# A Nanobody on a Methyltransferase-Domain Protein: Reading the Interface Mutation by Mutation

## The surface under the binder

The surface covered here is a mixed one: greasy side chains and an exposed tryptophan sit beside arginines, glutamates and polar groups, on helices, strands and loops. It belongs to a methyltransferase small domain-containing protein from Faecalibaculum, and the sequence shown may be only one domain of it. The binder is a nanobody, a single antibody domain that reaches its target mainly through three loops. Structures and binding changes alike are computed by a model from predicted interfaces; nothing here is measured.

Target sequence: MTESGLEKKTGPEMEAEKPLRQDWFLDPDRRIWQQPDHFRFNTDTALLAKFMVIRPGETVIDIGTNNGVLLVYADDSHPAFMTGIELLHEPAQVARLNLSVCRSPWEILEQPVQQVMDRKADVVISNPPYFSLRATDRKTPLTLRQQGRAEFHLTLGELCEAASRFLNDGGRFYLVHRPDRLQEILTVLEKHHLIVKRLQLVYDRRDSLCKSLLVEARKNGRTGGLVMEPPLWIGVAAGDGNEERSGDSGCRLGEPDTLAV

Starting binder sequence: EVQLVESGGGLVQPGGSLRLSCAASGSISNFELMAWYRQAPGKGRELVAGILSSGNIVYADSVKGRFTISRDNAKNTLYLQMNSLRPEDTAVYYCAFISSGSRSGRNERYWGQGTLVTVSS

Folding the sequences together gives this model.
């Protein structure tokens, strides 16, 4: 258990959670508060951030924003407005902390994505959990970490329905997901009028299986013209997963020796 | 509506101390974040310290161990005790209050007017 630098006498009388810590995300000057006991951004988060394209003046919705890191990253592109949707209160509080220094206007909605009916955007992004807990039933309450990693709130179909509902015509949906779900992903996207236009396969090494799938889909896009981006080969990034490092915590992609873009 | 007024800034030598106060008028019972930010000349505004509604307290790495944030609910006041001040702490310090983003509302950010802290020998 890592000792926190937080002031002891100002702490709450609540059950001891680890203190929030600040980790940088793809740039030493982009520092993001995270709760070590909650879901934390990882390599897929960083891959999605670099893959997505947001232009000045566009509006953005992040479905399942968690600690808001993708919206903080999006702020560098000067969007007109940013909306984060996060069901869980504690991650949403951390998102507000992280977004507090952003230049663009923003909001965090603490509600089920299915209940958000009156928002539109030019870009929708999501880094969804890789597994579903819908079949787990209600015998045991999920930990906050499990809740942040689980699809118990959304199936892929529900995610795509929401993304399609939020998008203006011609808008773009950005998603990172498991490559072994590729057929389902393409089918569900098309069912919801989200036509894949860019796809990128990510590998740890040249001889490894595909690790991650990056997708850009366009609402009501014409079929055909799919761009298969050059594959990415990445090394092990610091700060991916559950490790903590004294004095140098961050998330990098391919520095200095791995990313072929 | 909430109005925030900072006080306690001034000129201090390196190694010195200052205590900033932020008096709030109006209700603060639904805040998500009460915080101090600072902005040095030619730089962006950065978070210095904050109290989340959960009770969690955060500090920027550059001020950990030197600054202490606290609040006095009876006086409706947020404080920042700044010890072991350095020239790089020179900035305008702002008190900020962010209300919750409920289903019917949006996050509202309330800012004070700022108080200047100058640390120079």
């Amino acid at each position: 258990m890592t000792e926190s630098g937080l002031e002891k006498k100002t702490g709450p009388e609540m059950e001891a959670e680890k203190p929030l810590r600040q980790d940088w995300f793809l740039d030493p000057d982009r520092r993001i508060w995270q709760q070590p006991d909650h879901f934390r951004f990882n390599t897929d988060t960083a891959l999605l951030a670099k893959f997505m394209v947001i232009r000045p003046g566009e509006t953005v919705i992040d479905i399942g924003t968690n600690n808001g890191v993708l919206l903080v990253y999006a702020d560098d592109s000067h969007p007109a407005f940013m909306t984060g949707i996060e069901l869980l209160h504690e991650p949403a509080q951390v998102a507000r902390l992280n977004l507090s220094v952003c230049r663009s206007p923003w909001e965090i909605l603490e509600q089920p994505v299915q209940q958000v009916m009156d928002r539109k955007a030019d870009v929708v992004i999501s880094n969804p959990p890789y597994f579903s807990l819908r079949a787990t039933d209600r015998k045991t309450p999920l930990t906050l970490r499990q809740q942040g990693r689980a699809e118990f709130h959304l199936t892929l179909g529900e995610l795509c329905e929401a993304a399609s509902r939020f998008l203006n015509d011609g808008g773009r949906f950005y998603l990172v997901h498991r490559p072994d779900r590729l057929q389902e992903i393409l089918t569900v996207l098309e069912k919801h009028h989200l036509i894949v236009k860019r796809l990128q396969l990510v590998y740890d090494r040249r001889d490894s299986l595909c690790k991650s799938l990056l997708v850009e889909a366009r609402k009501n896009g014409r079929t055909g013209g799919l761009v298969m981006e050059p594959p990415l080969w990445i090394g092990v990034a610091a700060g991916d997963g559950n490790e903590e490092r004294s004095g140098d915590s961050g998330c990098r992609l391919g520095e200095p020796d791995t990313l072929a873009v | 509506e909430v109005q925030l007024v900072e006080s306690g800034g001034g000129l201090v030598q390196p190694g010195g101390s200052l205590r900033l106060s932020c008096a709030a008028s109006g209700s603060i019972s639904n805040f998500e974040l009460m915080a101090w930010y600072r902005q040095a000349p030619g730089k962006g505004r950065e978070l210095v310290a904050g109290i989340l509604s959960s009770g969690n307290i955060v500090y920027a790495d550059s001020v950990k161990g030197r600054f202490t944030i606290s609040r006095d609910n009876a006086k409706n006041t947020l404080y920042l005790q700044m010890n072991s001040l350095r020239p790089e702490d020179t900035a305008v310090y702002y008190c900020a209050f962010i209300s919750s983003g409920s289903r019917s509302g949006r996050n509202e950010r309330y800012w004070g007017q700022g108080t200047l802290v100058t640390v120079s020998s």

Residues are numbered sequentially along each chain. In the starting model, the binder's first loop places Glu32 and Leu33 against target Arg96 and Leu97. The second loop reaches target Gln93, Leu20 and Trp33, and the third lies near target Trp106. This design is the first running best.

## The second and first loops

Could you kindly advise me whether leucine 52 to aspartate plus asparagine 56 to lysine, both in the second loop, weakens or strengthens the predicted grip on the target?

Result: Weakens it, by a large predicted margin, so the starting design stays the running best. Leu52 packs against target Gln93, while Asn56 only grazes target Glu17. The mutant settles into no reliable pose, so its new contacts can't be read. Trading a greasy side chain for a charged one at 52 probably hurts, but the two mutations aren't separated.

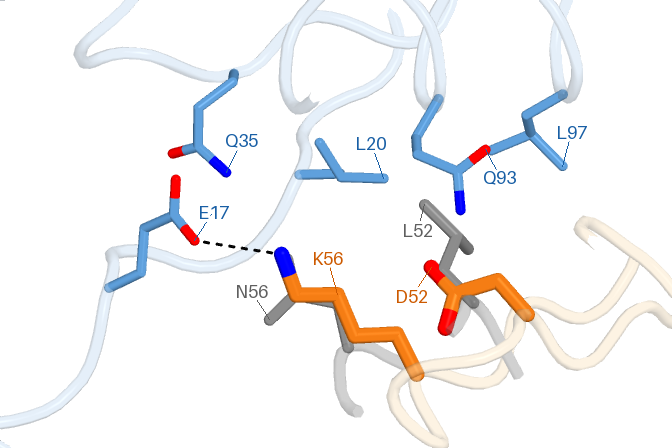
Binder mutations leucine 52 to aspartate and asparagine 56 to lysine, old side chains gray and new ones orange, near target Glu17, Leu20, Gln35, Gln93 and Leu97 in blue. The close-ups each come from a single predicted structure, whose polar contacts are dashed; only those that persist from model to model count as bonds in the text.

Is predicted binding better after glutamate 32 to serine in the first loop, made with glycine 55 to serine in the second, or not?

Result: Not. It's worse, and the running best is kept. Glu32 packs on target Arg96 and forms a salt bridge with it, though it also lies near the like charge of target Glu110. Gly55 has no steady contact. Serine carries no charge to pair with the arginine, a likely cause, although the partner mutation clouds the case.

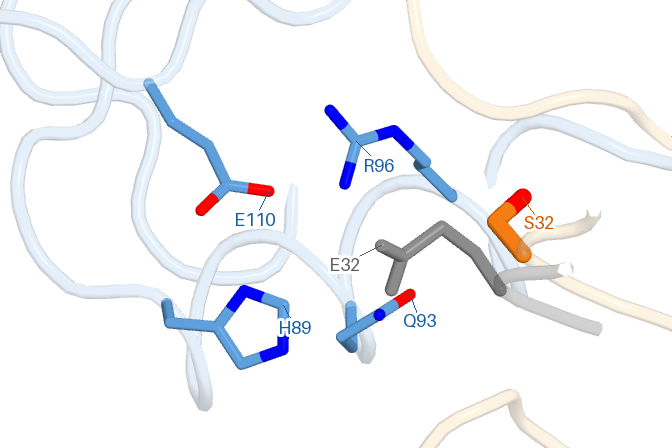
Binder mutation glutamate 32 to serine, with target His89, Gln93, Arg96 and Glu110.

Is glutamate 32 to aspartate, alone, expected to increase the affinity of the binder for the target?

Result: No; no real change is expected, and the running best stays as it was. Asp32 still packs on target Arg96 and keeps the salt bridge, while the pose shifts somewhat. The shorter side chain has the same negative charge, which probably explains why it is tolerated.

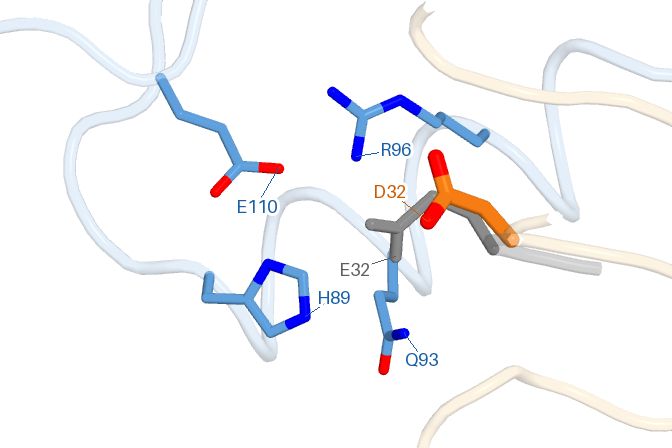
Binder mutation glutamate 32 to aspartate, with target His89, Gln93, Arg96 and Glu110.

## Polar contacts across the loops

When comparing with the running best, could you kindly tell me if the mutant with serine 53 to leucine (second loop) and asparagine 107 to leucine (third loop) has improved predicted binding?

Result: No, predicted binding declines greatly, and the running best is unchanged. Ser53 hydrogen-bonds to target Gln93; Asn107 hydrogen-bonds to target Arg96 and packs on target Trp106. The model gives no trustworthy placement for the leucines. Leucine's side chain cannot hydrogen-bond, so losing both polar partners is a plausible cause, with the blame unassigned between them.

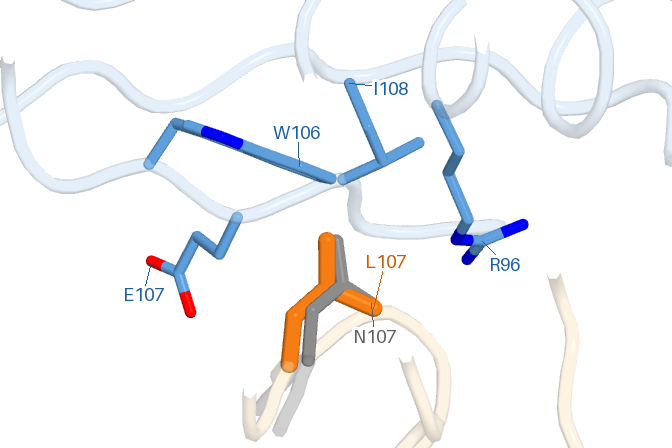
Binder mutation asparagine 107 to leucine, with target Arg96, Trp106, Glu107 and Ile108.

Could you kindly advise me whether glutamate 32 to glutamine weakens or strengthens the predicted grip of this binder?

Result: Weakens it, and the predicted loss is large; the running best carries on. This mutation stands alone. Glutamine nearly matches glutamate in size but is neutral, so it can't maintain the salt bridge to target Arg96. With aspartate tolerated at the same position, the negative charge appears to matter more than the length. The mutant's own pose is too uncertain to show what replaces the old contacts.

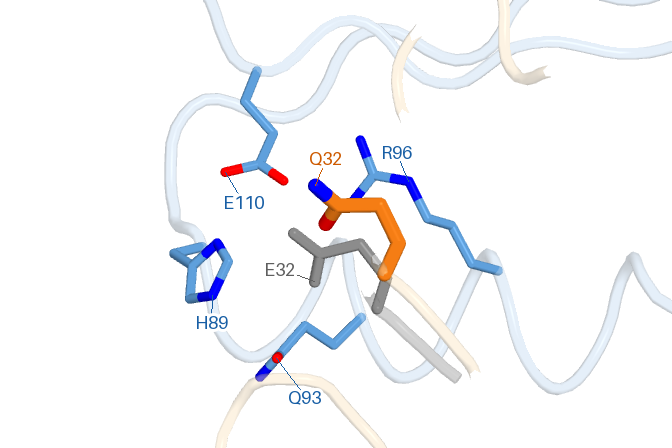
Binder mutation glutamate 32 to glutamine, with target His89, Gln93, Arg96 and Glu110.

Is predicted binding better after valine 58 to isoleucine in the second loop, or not?

Result: Not. It's far worse, and the running best is retained. Val58 packs against target Leu20, Trp33 and Leu97, a greasy group that would seem to welcome another greasy side chain. Isoleucine is only slightly larger, yet the model can't place it with confidence. A tight fit is one possible reading, since polarity hardly changes.

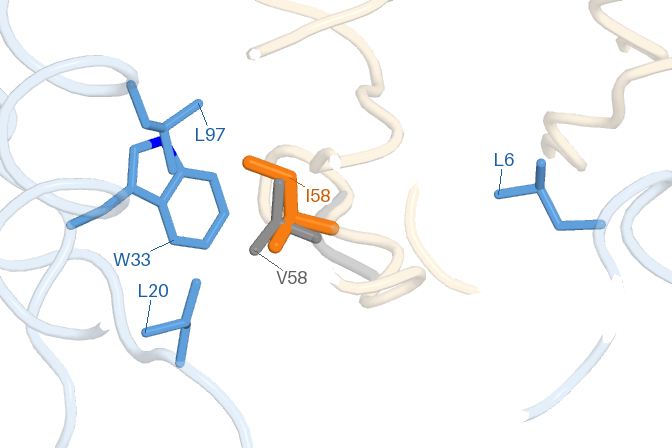
Binder mutation valine 58 to isoleucine, with target Leu6, Leu20, Trp33 and Leu97.

## The third loop and its neighbors

Is glutamate 32 to arginine, made with arginine 109 to asparagine in the third loop, expected to increase the affinity of the binder for the target?

Result: No; a large decrease is expected, and the running best stands. Glu32 has its salt bridge to target Arg96, and Arg109 packs on target Trp106. No dependable pose emerges for the mutant. Arginine at 32 would set like charge against target Arg96, probably a handicap, but the loss at 109 may contribute too.

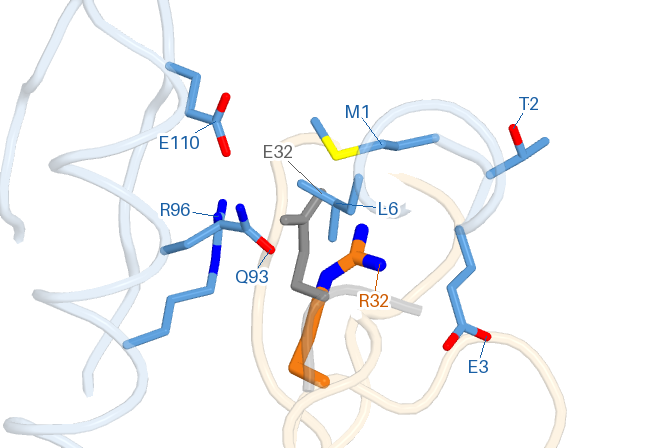
Binder mutation glutamate 32 to arginine, with target Met1, Thr2, Glu3, Leu6, Gln93, Arg96 and Glu110.

When comparing with the running best, could you kindly tell me if the arginine 109 to tryptophan mutant has improved predicted binding to the target?

Result: No, predicted binding declines, and the running best remains. Arg109 packs on target Trp106; where Trp109 goes is unclear. Tryptophan is large and aromatic but lacks arginine's positive charge, which may be what suits the target's tryptophan here.

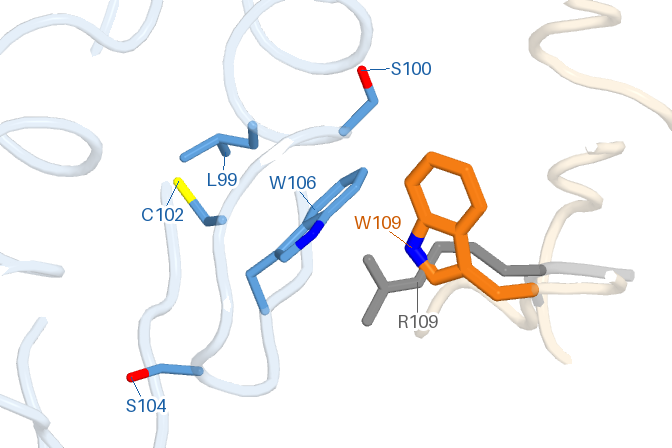
Binder mutation arginine 109 to tryptophan, with target Leu99, Ser100, Cys102, Ser104 and Trp106.

Could you kindly advise me whether arginine 106 to lysine plus asparagine 107 to phenylalanine, neighbors in the third loop, weakens or strengthens the predicted grip?

Result: Weakens it, heavily by prediction, and the running best is untouched. Arg106 makes only slight contact with target Glu107, whereas Asn107 hydrogen-bonds to target Arg96 and packs on target Trp106. The mutant's contacts are unresolved. Phenylalanine can't replace the side-chain hydrogen bond, a likely weakness, though lysine 106 arrives with it.

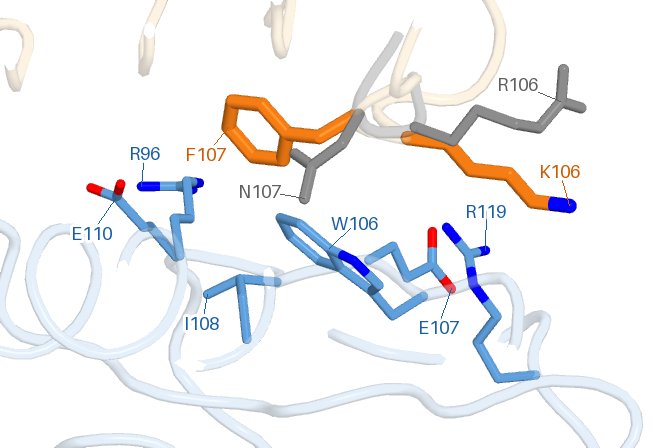
Binder mutations arginine 106 to lysine and asparagine 107 to phenylalanine, with target Arg96, Trp106, Glu107, Ile108, Glu110 and Arg119.

Is predicted binding better after arginine 103 to asparagine in the third loop, or not?

Result: Not better; essentially unchanged, so the running best is kept. Arg103 packs on target Gln111 and hydrogen-bonds to target Gln115, while Asn103 has no steady contact at all. Those contacts therefore seem to add little to the predicted binding.

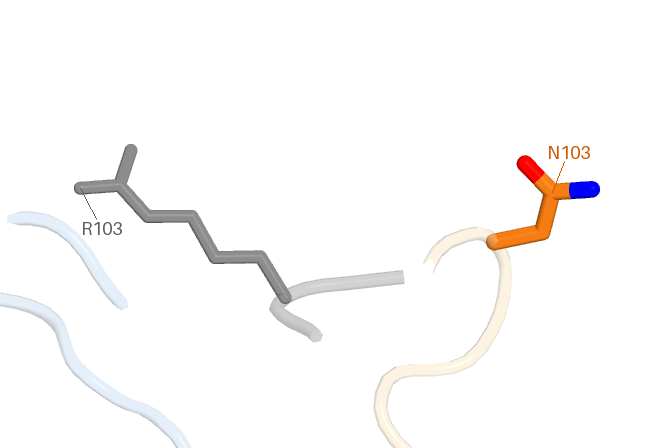
Binder mutation arginine 103 to asparagine, with the old binder laid onto the new pose and no target residue close enough to be drawn.

## Between the first, second and third loops

Is glutamate 32 to arginine, this time with tyrosine 59 to phenylalanine in the second loop, expected to increase the affinity of the binder for the target?

Result: No; a large decrease is expected, and the running best is still the starting design. Tyr59 only skims target Trp33, while Glu32 holds its salt bridge to target Arg96. The mutant has no clear pose. Reversing the charge at 32 is again the likelier problem, but the pair isn't separated.

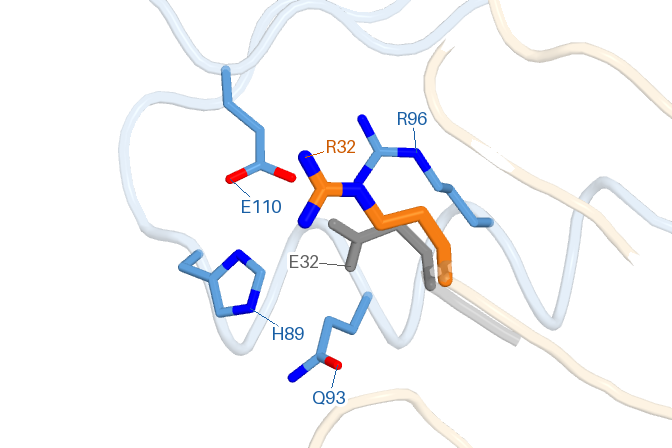
Binder mutation glutamate 32 to arginine, with target His89, Gln93, Arg96 and Glu110.

When comparing with the running best, could you kindly tell me if the mutant with asparagine 56 to isoleucine (second loop) and serine 100 to threonine (third loop) has improved predicted binding?

Result: Yes, predicted binding improves, and this mutant becomes the running best. Asn56 only grazes target Glu17; Ile56 packs on target Leu20, a sensible greasy match. Ser100 has no steady contact, and Thr100 just reaches target Arg96. Asn107 loses its hydrogen bond to target Arg96, so the gain comes despite a cost. The two mutations share the credit.

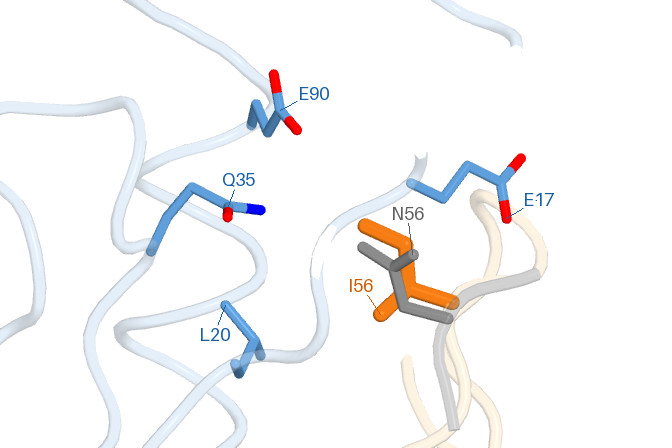
Binder mutation asparagine 56 to isoleucine, with target Glu17, Leu20, Gln35 and Glu90.

Could you kindly advise me whether valine 58 to glycine, made on this new running best, weakens or strengthens the predicted grip?

Result: Strengthens it, and the mutant becomes the running best. Val58 packs on target Leu20, Trp33 and Leu97; Gly58 has only faint contact with the first two. Elsewhere, Glu32 gains a hydrogen bond to target His89, Leu33 packs on target Gln93, and Tyr37 hydrogen-bonds to the backbone of target Leu97. In exchange, Glu32 stops packing on target Arg96, while Tyr37 and Ile98 lose contacts with target Ser100. Less bulk at 58 may let the binder settle differently.

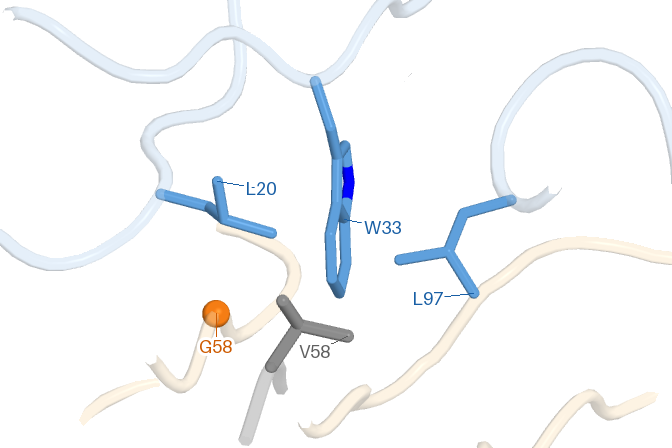
Binder mutation valine 58 to glycine, with target Leu20, Trp33 and Leu97.

Is predicted binding better after isoleucine 56 to leucine together with glycine 58 to histidine, or not?

Result: Not. It's far worse, and the glycine 58 mutant stays the running best. Ile56 now packs on target Pro19, Leu20 and Gln35, and Gly58 lies lightly by target Leu20 and Trp33. The replacements have no reliable pose. Histidine restores bulk at 58, a probable fault, but leucine 56 can't be cleared.

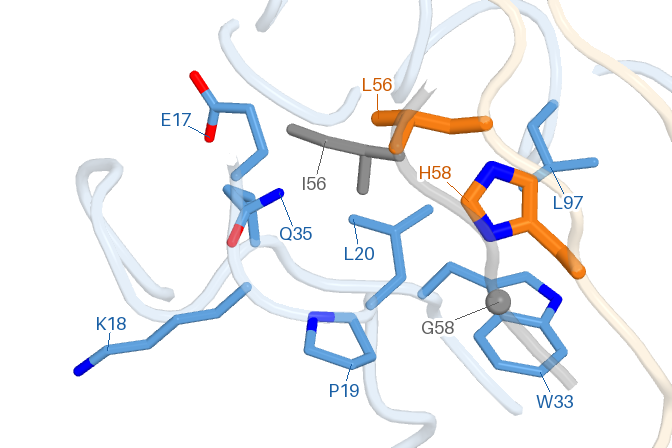
Binder mutations isoleucine 56 to leucine and glycine 58 to histidine, with target Glu17, Lys18, Pro19, Leu20, Trp33, Gln35 and Leu97.

Is isoleucine 98 to phenylalanine plus asparagine 107 to histidine, both in the third loop, expected to increase the affinity of the binder for the target?

Result: Yes, an increase is expected, and this mutant becomes the running best. Phe98 packs on target Arg96 as Ile98 did. His107 keeps the hydrogen bond and packing that Asn107 makes with target Arg96 in the previous running best. Arg45 gains a hydrogen bond to the backbone of target Ser100, while Thr100 loses its packing on target Arg96. The contacts at the mutated positions hardly change, so they don't explain the gain, and neither mutation can claim it alone.

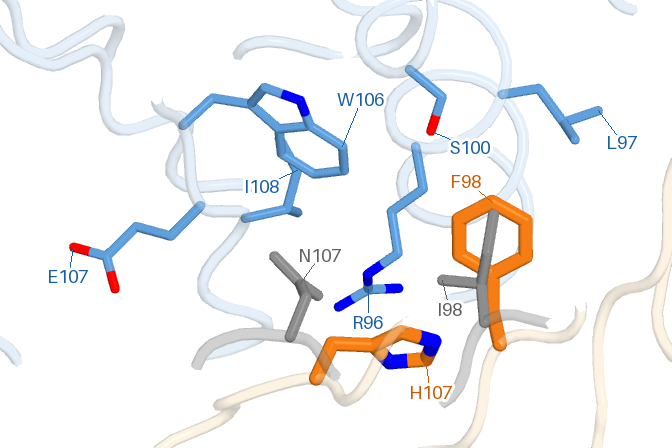
Binder mutations isoleucine 98 to phenylalanine and asparagine 107 to histidine, with target Arg96, Leu97, Ser100, Trp106, Glu107 and Ile108.

## What this target wants from a binder

The last mutant is the overall best, predicted to bind far better than the starting design. It carries isoleucine 56, glycine 58, phenylalanine 98, threonine 100 and histidine 107.

Final binder sequence: EVQLVESGGGLVQPGGSLRLSCAASGSISNFELMAWYRQAPGKGRELVAGILSSGIIGYADSVKGRFTISRDNAKNTLYLQMNSLRPEDTAVYYCAFFSTGSRSGRHERYWGQGTLVTVSS

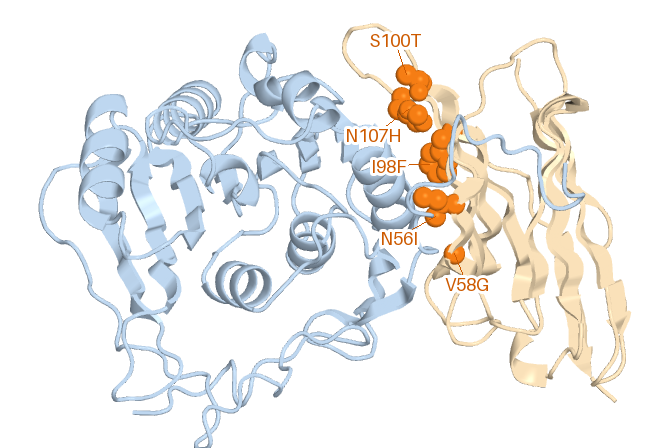
The whole final complex, with the target in pale blue, the binder in pale orange, and side chains that differ from the start as orange spheres.

The predictions favor a negative charge at binder position 32. Aspartate matches glutamate in the starting design, while neutral glutamine alone is far worse. In the final model, Glu32 hydrogen-bonds to target His89 rather than pairing with target Arg96, so its role depends on the pose.

In the second loop, they favor a greasy side chain at 56, where Ile56 packs on target Pro19 and Leu20, although leucine there fails alongside histidine 58. Position 58 favors very little bulk: glycine helps and isoleucine hurts, each tested alone but in different backgrounds. Leu52, packing on target Leu20, Gln93 and Val94, and Ser53, hydrogen-bonded to target Gln93, look worth keeping; their replacements were tested only in pairs.

In the third loop, position 107 favors a side chain that can hydrogen-bond to target Arg96. Asparagine and histidine fit; leucine and phenylalanine appear in losing pairs. Arg109 is best kept against target Trp106, while position 103 looks free to vary. Phenylalanine at 98 is promising but unproven alone.

The framework contributes too: Tyr37, Arg45, Leu47 and Asp61 all touch the target in the final model, though none is tested by mutation. The predictions advise against removing the charge at 32, adding bulk at 58, or judging a mutation by its local contacts alone.